Reading the interface between an antibody and a DUF2508 protein

The surface this antibody covers is largely helical, with aromatic and aliphatic side chains set among acidic ones. It belongs to a DUF2508 domain-containing protein from Paenibacillus, and the sequence shown may be just one domain. Every structure and binding effect here comes from computation, and none has been measured.

Target: MVWWKWWNRRTREQQEQVVSEKMMLYREICAAKNDWENAHALFQEAVEADEVDYAIYMLEATEKRYDMLLKRAKRTNLSVLTLSA

Starting Fv: VH: EVQLVESGGGLVQPGGSLRLSCAASGYTFETYYMNWVRQAPGKGLEWMGWISSGPSTTIYADSVKGRFTFSLDTSKSTAYLQMNSLRAEDTAVYYCARSKFTRALEYWGQGTLVTVSS VL: DIQMTQSPSSLSASVGDRVTITCKASQNVNSYLAWYQQKPGKAPKALIYSASTLQSGVPYRFSGSGSGTDFTLTISSLQPEDFATYYCQQLYSKTLTFGQGTKVEIK

This is the structural model for those sequences.
Amino acid sequence: MVWWKWWNRRTREQQEQVVSEKMMLYREICAAKNDWENAHALFQEAVEADEVDYAIYMLEATEKRYDMLLKRAKRTNLSVLTLSA
Amino acid sequence: EVQLVESGGGLVQPGGSLRLSCAASGYTFETYYMNWVRQAPGKGLEWMGWISSGPSTTIYADSVKGRFTFSLDTSKSTAYLQMNSLRAEDTAVYYCARSKFTRALEYWGQGTLVTVSS
Amino acid sequence: DIQMTQSPSSLSASVGDRVTITCKASQNVNSYLAWYQQKPGKAPKALIYSASTLQSGVPYRFSGSGSGTDFTLTISSLQPEDFATYYCQQLYSKTLTFGQGTKVEIK
Repeated sequence: MVWWKWWNRRTREQQEQVVSEKMMLYREICAAKNDWENAHALFQEAVEADEVDYAIYMLEATEKRYDMLLKRAKRTNLSVLTLSA
Repeated sequence: EVQLVESGGGLVQPGGSLRLSCAASGYTFETYYMNWVRQAPGKGLEWMGWISSGPSTTIYADSVKGRFTFSLDTSKSTAYLQMNSLRAEDTAVYYCARSKFTRALEYWGQGTLVTVSS
Repeated sequence: DIQMTQSPSSLSASVGDRVTITCKASQNVNSYLAWYQQKPGKAPKALIYSASTLQSGVPYRFSGSGSGTDFTLTISSLQPEDFATYYCQQLYSKTLTFGQGTKVEIK
């Protein structure tokens, strides 16, 4: 019985690590989406040509990061695609 | 293979309504902008606006603001164009087209004809 | 809105000719400009983005140049399949406006 409790604790720890990794990926995806939305706000406020260029680079970079994280989520079978539009 | 297929065009009376669909496949739907572009018979291209679900943003051209609504169903990879209070000058071929923010509209559907007449 | 004006509105040319089409923006668009080809009854096809970057699969006889307000599409040696209408589009502002088009016809 004591040995069985050690086996169950190790299995529980492995499950907790997988959940923690999925939670971290989920948080990264939410942050990336927010960063992409903030880049749109930057574009809306841009006035000078260099500011517009900077905002467009930020939009492209944040788009790419979001796409990359969604692909990683798909590989890890994380249900982040259930986030509402 | 990226594909866009418009549907829902047809004949409608002035003041009527119509909903167009754009079914998308072959790419990650959420990371691109869906544009609507129309072309009246014998005329040039008119950009109507775009919608995105990644950042939840929508832009309408002034000519359609208030009468037309864009929406997405990301679970079906489908964009919708709801047209209300249709006028004769809305007669056109309607296209959907995918883009990145500053790149060309690189993939287009085949277009669907909307005819507004009595 | 940023207005895009193409010149000429139409032109007649022979196979092998060098064709130049211009596009002028009402205000600065940096290099955020695209060119499209459209044949009758078909959807437009993207040729060039970022003023001078050729889309994958587009023949090298097509080239784009310019920045700011003045842009040029050049076809170095016109081919039979190049008879079409060409459009520019700015992608700098909130609203993405097209030029009125340039029709390239057989002389």

Numbering is sequential along each chain. Antibody residues are marked heavy or light, and all others belong to the target. At the start, the heavy loops cover W36, H40 and F43 and reach across to E63 and D67, while the light loops meet V52, D53 and Q44. Each mutant is built on the current lead and compared with it.

What does heavy Y33H/T57I do? It is predicted to impair binding. In CDR-H1, heavy Y33 lies against W36 and H40 and hydrogen-bonds to both, whereas heavy T57 in CDR-H2 only grazes H40. The shorter histidine may not reach as tyrosine does, but the mutant cannot be placed reliably enough to tell.

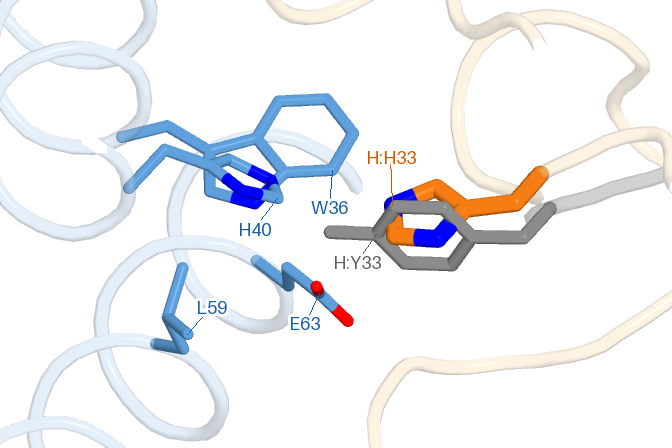
Heavy Y33H beside target W36, H40, L59 and E63, with the old side chain gray, the new one orange and the target blue, as in all close-ups. Only one of the repeated predictions is pictured each time, with dashes for its possible hydrogen bonds; the text follows the consensus of the predictions, so the two can differ.

How does heavy T28N/T31V/K100R fare with light Y92G? Predicted binding is essentially unchanged. Heavy 28 stays peripheral, and valine at heavy 31 loses threonine's hydrogen bond to D67 and its contact with Y66. In CDR-H3, arginine keeps the salt bridge to E63 but approaches the positive K64. Glycine in CDR-L3 gives up most contact with V52. The contacts do not explain why these losses cost so little.

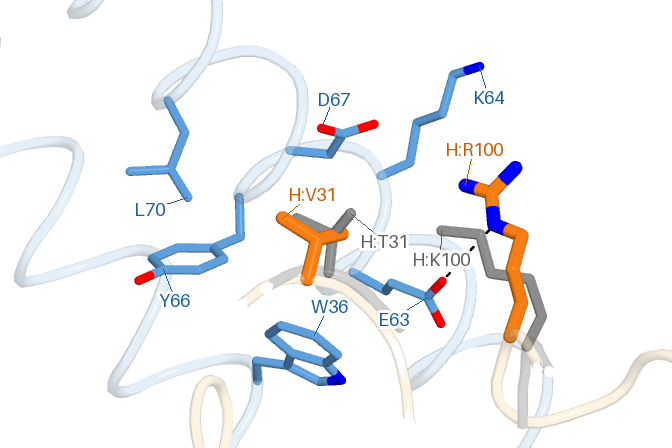
Heavy T31V/K100R with target W36, E63, K64, Y66, D67 and L70.

And heavy G54L/T57S, both in CDR-H2? The pair is predicted to weaken binding, and its position on the target is uncertain. Heavy G54 skims K33, W36, E37 and Y66, so there may be no room for leucine, though the serine near H40 could also contribute.

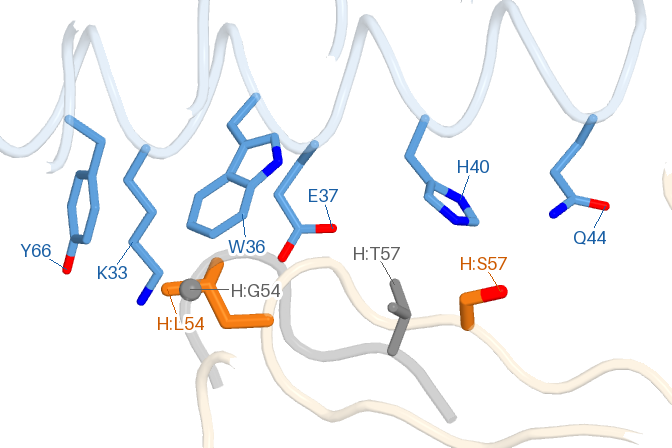
Heavy G54L/T57S with target K33, W36, E37, H40, Q44 and Y66.

What about heavy T28N/S53Y/G54A/R103P, spread across the three heavy loops? This is predicted to impair binding, leaving no dependable model of the complex. The original residues all touch the target only lightly. Added bulk near K33 or a proline constraining CDR-H3 could be responsible.

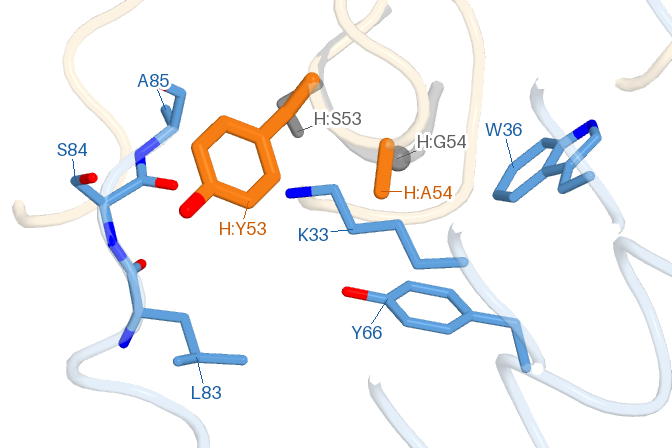
Heavy S53Y/G54A laid onto the earlier design's pose, with target K33, W36, Y66, L83, S84 and A85.

What happens with heavy S53G/P55A in CDR-H2? The prediction hardly moves. The slight contact at heavy 53 shifts from K33 to W36, and alanine loses proline's hold on W36, E37 and H40. Heavy S56 settles against E37, perhaps compensating.

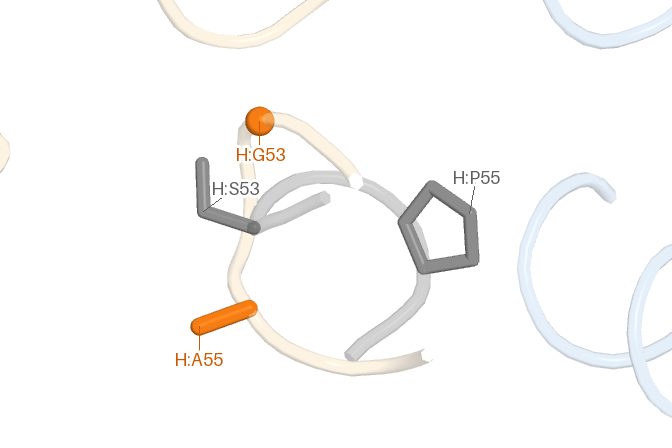
Heavy P55A/S53G, with the old binder laid onto the new pose and no target residue near enough to draw.

Where does heavy F29D/T57I take us? It is predicted to strengthen binding and becomes the current lead. Phenylalanine in CDR-H1 had no lasting contact, while aspartate comes just within reach of K71 and K74, whose charge suits it. Isoleucine offers a larger nonpolar surface and rests on H40, as heavy P55 leaves that ring and meets K33. Heavy T31 adds contact with W36 and a backbone hydrogen bond to D67. Either substitution could supply the gain, but T57I is evidently tolerated here, which casts suspicion on Y33H in the earlier pair.

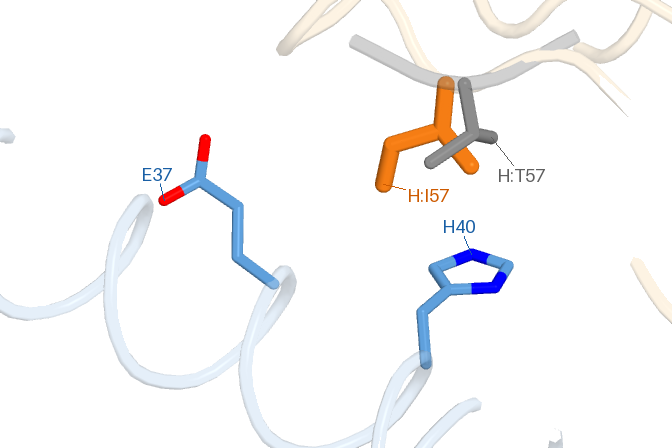
Heavy T57I with target E37 and H40.

Does light Y32R, in CDR-L1, make a difference? Little or none is predicted. Tyrosine's hydrogen bond to D53 and contact with I56 give way to a salt bridge with E60, while light Y92 takes over bonding to D53. It looks like an even trade.

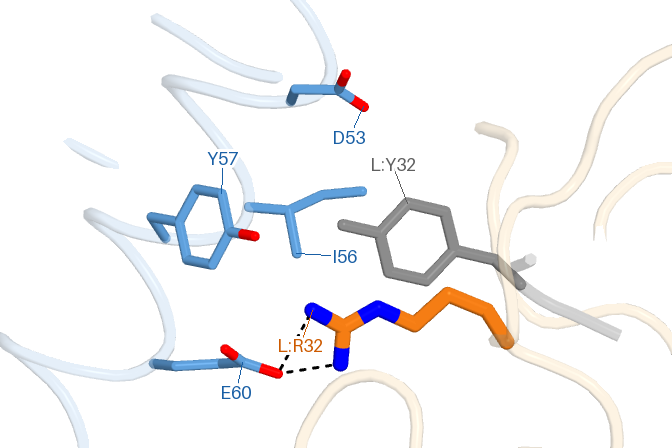
Light Y32R with target D53, I56, Y57 and E60.

What if heavy I59L is combined with light Y32R/T95S/L96A? This mutant is predicted to improve binding, and all four substitutions enter the current lead. The arginine now lies along I56 as well as pairing with E60. Light Y92 hydrogen-bonds to D53 and the A49 backbone, and heavy F101 gains contact with I56, although heavy Y33 loses its bond to W36. The CDR-H2 leucine brushes F43 and Q44, and light 95 and 96 in CDR-L3 make no steady contact before or after. Since arginine alone was neutral, its companions may help by adjusting how the loops sit.

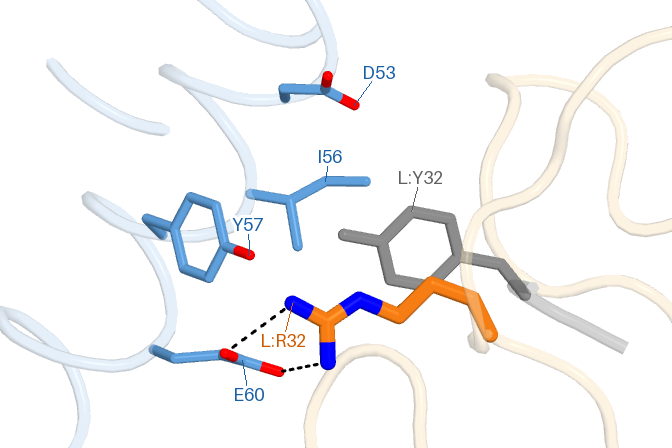
Light Y32R in this combination, with target D53, I56, Y57 and E60.

How does heavy P55F with light Y92F compare? Binding is predicted to stay level. Phenylalanine at heavy 55 keeps K33 and E37 but loses W36. At light 92, removing the hydroxyl removes both hydrogen bonds, yet the ring covers A49, V52, D53 and I56, suggesting those bonds are dispensable.

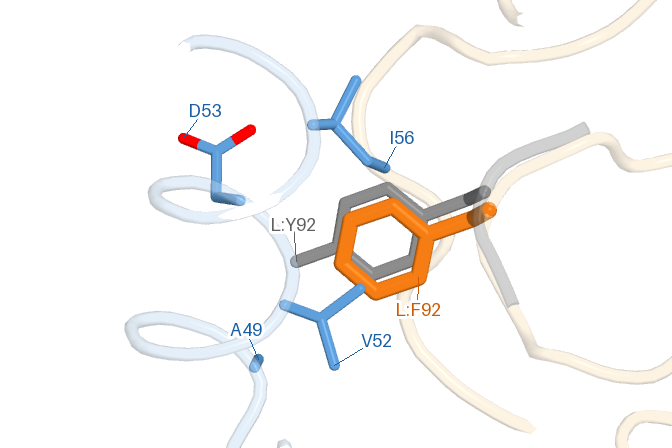
Light Y92F with target A49, V52, D53 and I56.

What does adding a hydroxyl through heavy F101Y do? It is predicted to weaken binding. This CDR-H3 phenylalanine nestles among H40, F43, I56 and L59, and tyrosine retains only F43 and L59. A polar tip probably fits poorly in this largely nonpolar patch.

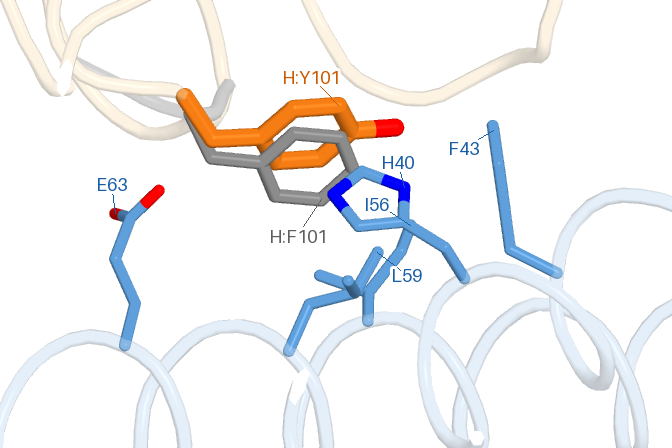
Heavy F101Y with target H40, F43, I56, L59 and E63.

And heavy P55V on its own? No appreciable change is predicted. Valine, similarly compact and nonpolar, covers K33, W36 and E37 as proline does, so proline's rigid ring seems unnecessary.

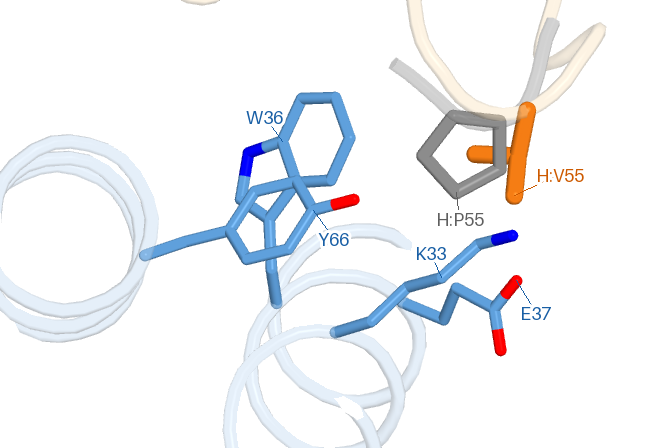
Heavy P55V with target K33, W36, E37 and Y66.

What follows from heavy P55A with light N30E? Predicted binding again holds steady. Alanine drops out of contact, and the CDR-L1 glutamate replaces a hydrogen bond to D53 with a nearby like charge. New hydrogen bonds from heavy Y33 to W36 and E63, and from heavy S56 to E37, may offset this.

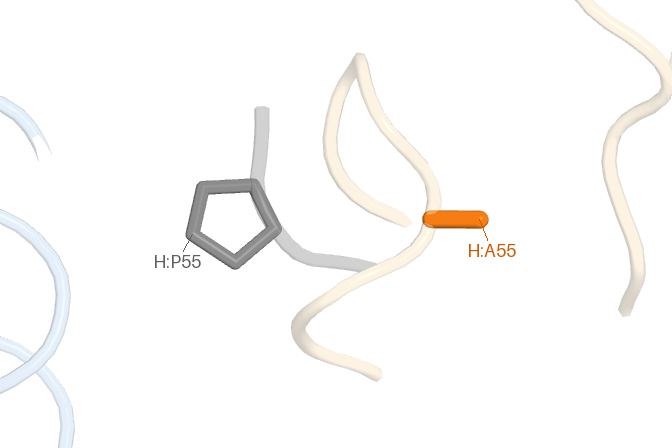
Heavy P55A, with the old binder laid onto the new pose and no target residue within drawing range.

Suppose we make light R32E/Y92F, reversing a charge? The predicted effect is negligible. Glutamate loses the E60 salt bridge and sits near the negative D53, while phenylalanine forfeits tyrosine's hydrogen bonds. Both still touch I56, and the ring also covers A49 and V52. The polar contacts here appear to count for little.

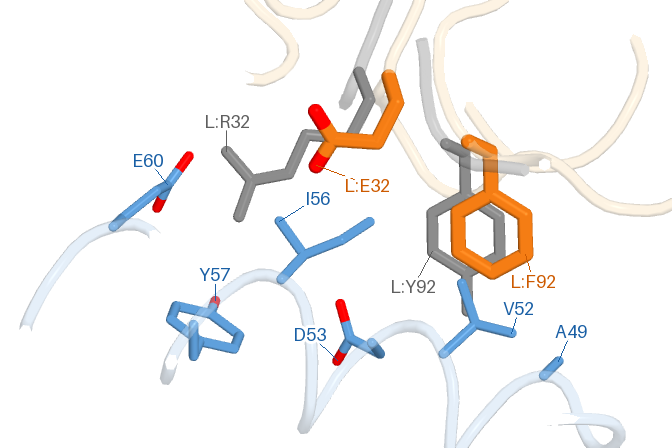
Light R32E/Y92F with target A49, V52, D53, I56, Y57 and E60.

What does one extra methyl group, heavy S52T, do in CDR-H2? It is predicted to improve binding, giving a new current lead. Both residues rest against W36, and threonine may fit its broad ring more snugly. Heavy L59 closes on Q44, but heavy F101 leaves H40 and heavy K100 switches its salt bridge from E63 to D67. The substitution earns the credit, though the contacts only partly explain it.

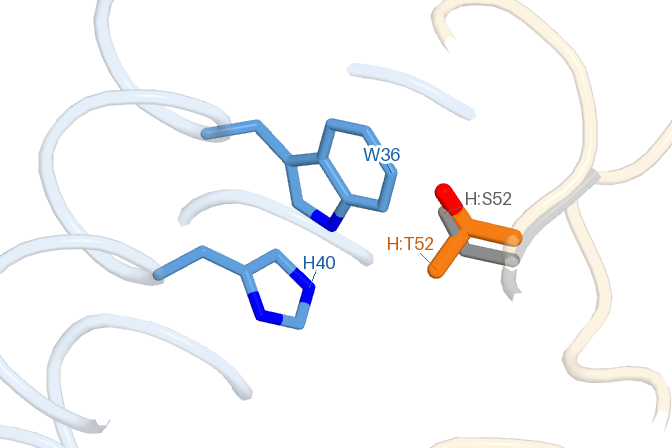
Heavy S52T with target W36 and H40.

What of heavy Y33L/P55S/F101Y with light Y92S? This is predicted to weaken binding sharply, and no trustworthy arrangement emerges. It removes the aromatic rings that met H40 and V52, puts a polar residue by W36, and repeats F101Y, already unfavorable alone. Their shares cannot be separated.

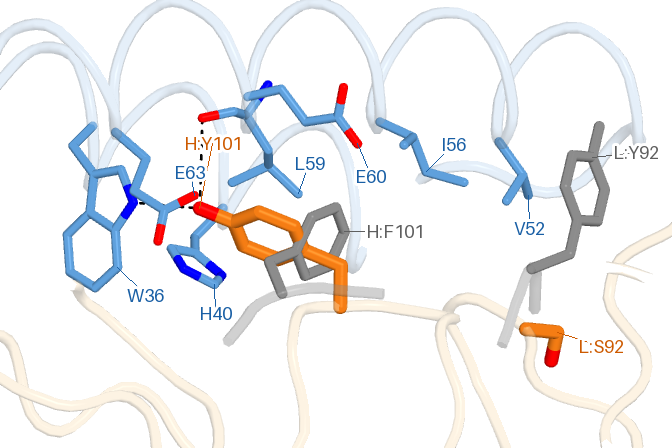
Heavy F101Y and light Y92S with target W36, H40, V52, I56, L59, E60 and E63.

How about heavy Y27Q/Y33R/L59F/F101H? It is predicted to impair binding severely, with the new contacts unresolved. The original residues lean on K74, H40, Q44 and the F43 patch, respectively. Putting charged or polar groups in place of the two central rings, heavy 33 and 101, is a plausible cause.

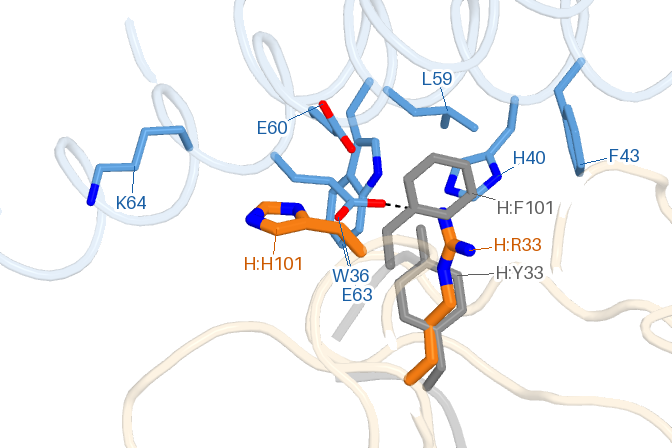
Heavy Y33R/F101H with target W36, H40, F43, L59, E60, E63 and K64.

And heavy K100G/F101L with light Y92W/S93E? The mutant is predicted to weaken binding greatly, and where it sits is unclear. Glycine removes the lysine that paired with D67, and leucine removes the ring beside F43. In CDR-L3, tryptophan adds bulk where tyrosine met V52, and glutamate replaces a serine that grazed F43. Any of these could contribute.

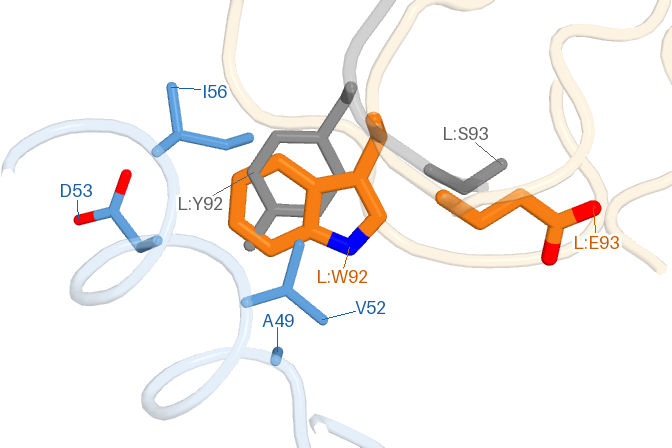
Light Y92W/S93E with target A49, V52, D53 and I56.

The best design therefore carries heavy F29D/S52T/T57I/I59L and light Y32R/T95S/L96A. It is predicted to bind far better than the starting antibody, with moderate confidence in the modelled interface.

Final Fv: VH: EVQLVESGGGLVQPGGSLRLSCAASGYTDETYYMNWVRQAPGKGLEWMGWITSGPSITLYADSVKGRFTFSLDTSKSTAYLQMNSLRAEDTAVYYCARSKFTRALEYWGQGTLVTVSS VL: DIQMTQSPSSLSASVGDRVTITCKASQNVNSRLAWYQQKPGKAPKALIYSASTLQSGVPYRFSGSGSGTDFTLTISSLQPEDFATYYCQQLYSKSATFGQGTKVEIK

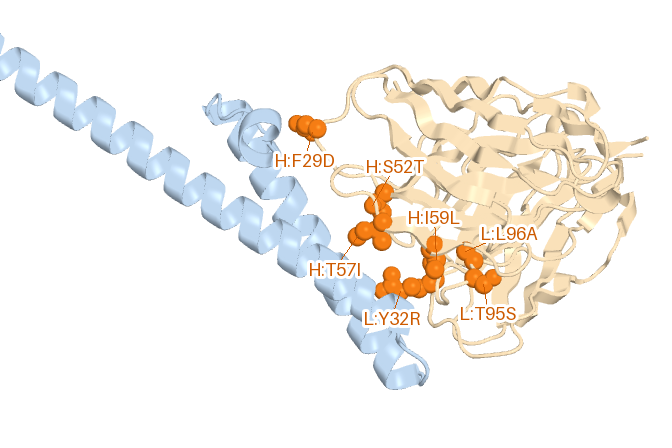
The whole final complex, with the target pale blue, the binder pale orange and side chains that differ from the start as orange spheres.

So what does this target want? The predictions favor phenylalanine at heavy 101 against F43, I56 and L59, and threonine at heavy 52 against W36, the two preferences shown by single substitutions. They also support keeping heavy Y33 and the untested heavy W50 around H40. Isoleucine at heavy 57 beside that ring and aspartate at heavy 29 near K71 are favored as a pair, while the heavy L59 and light R32, S95 and A96 set is favored as a group.

Heavy 100 accepts lysine or arginine facing E63 and D67. Heavy 55 and light 30, 32 and 92 tolerate varied side chains in the models. The changes to avoid are a polar tip at heavy 101 and, on less direct evidence, replacing heavy Y33 or enlarging heavy G54.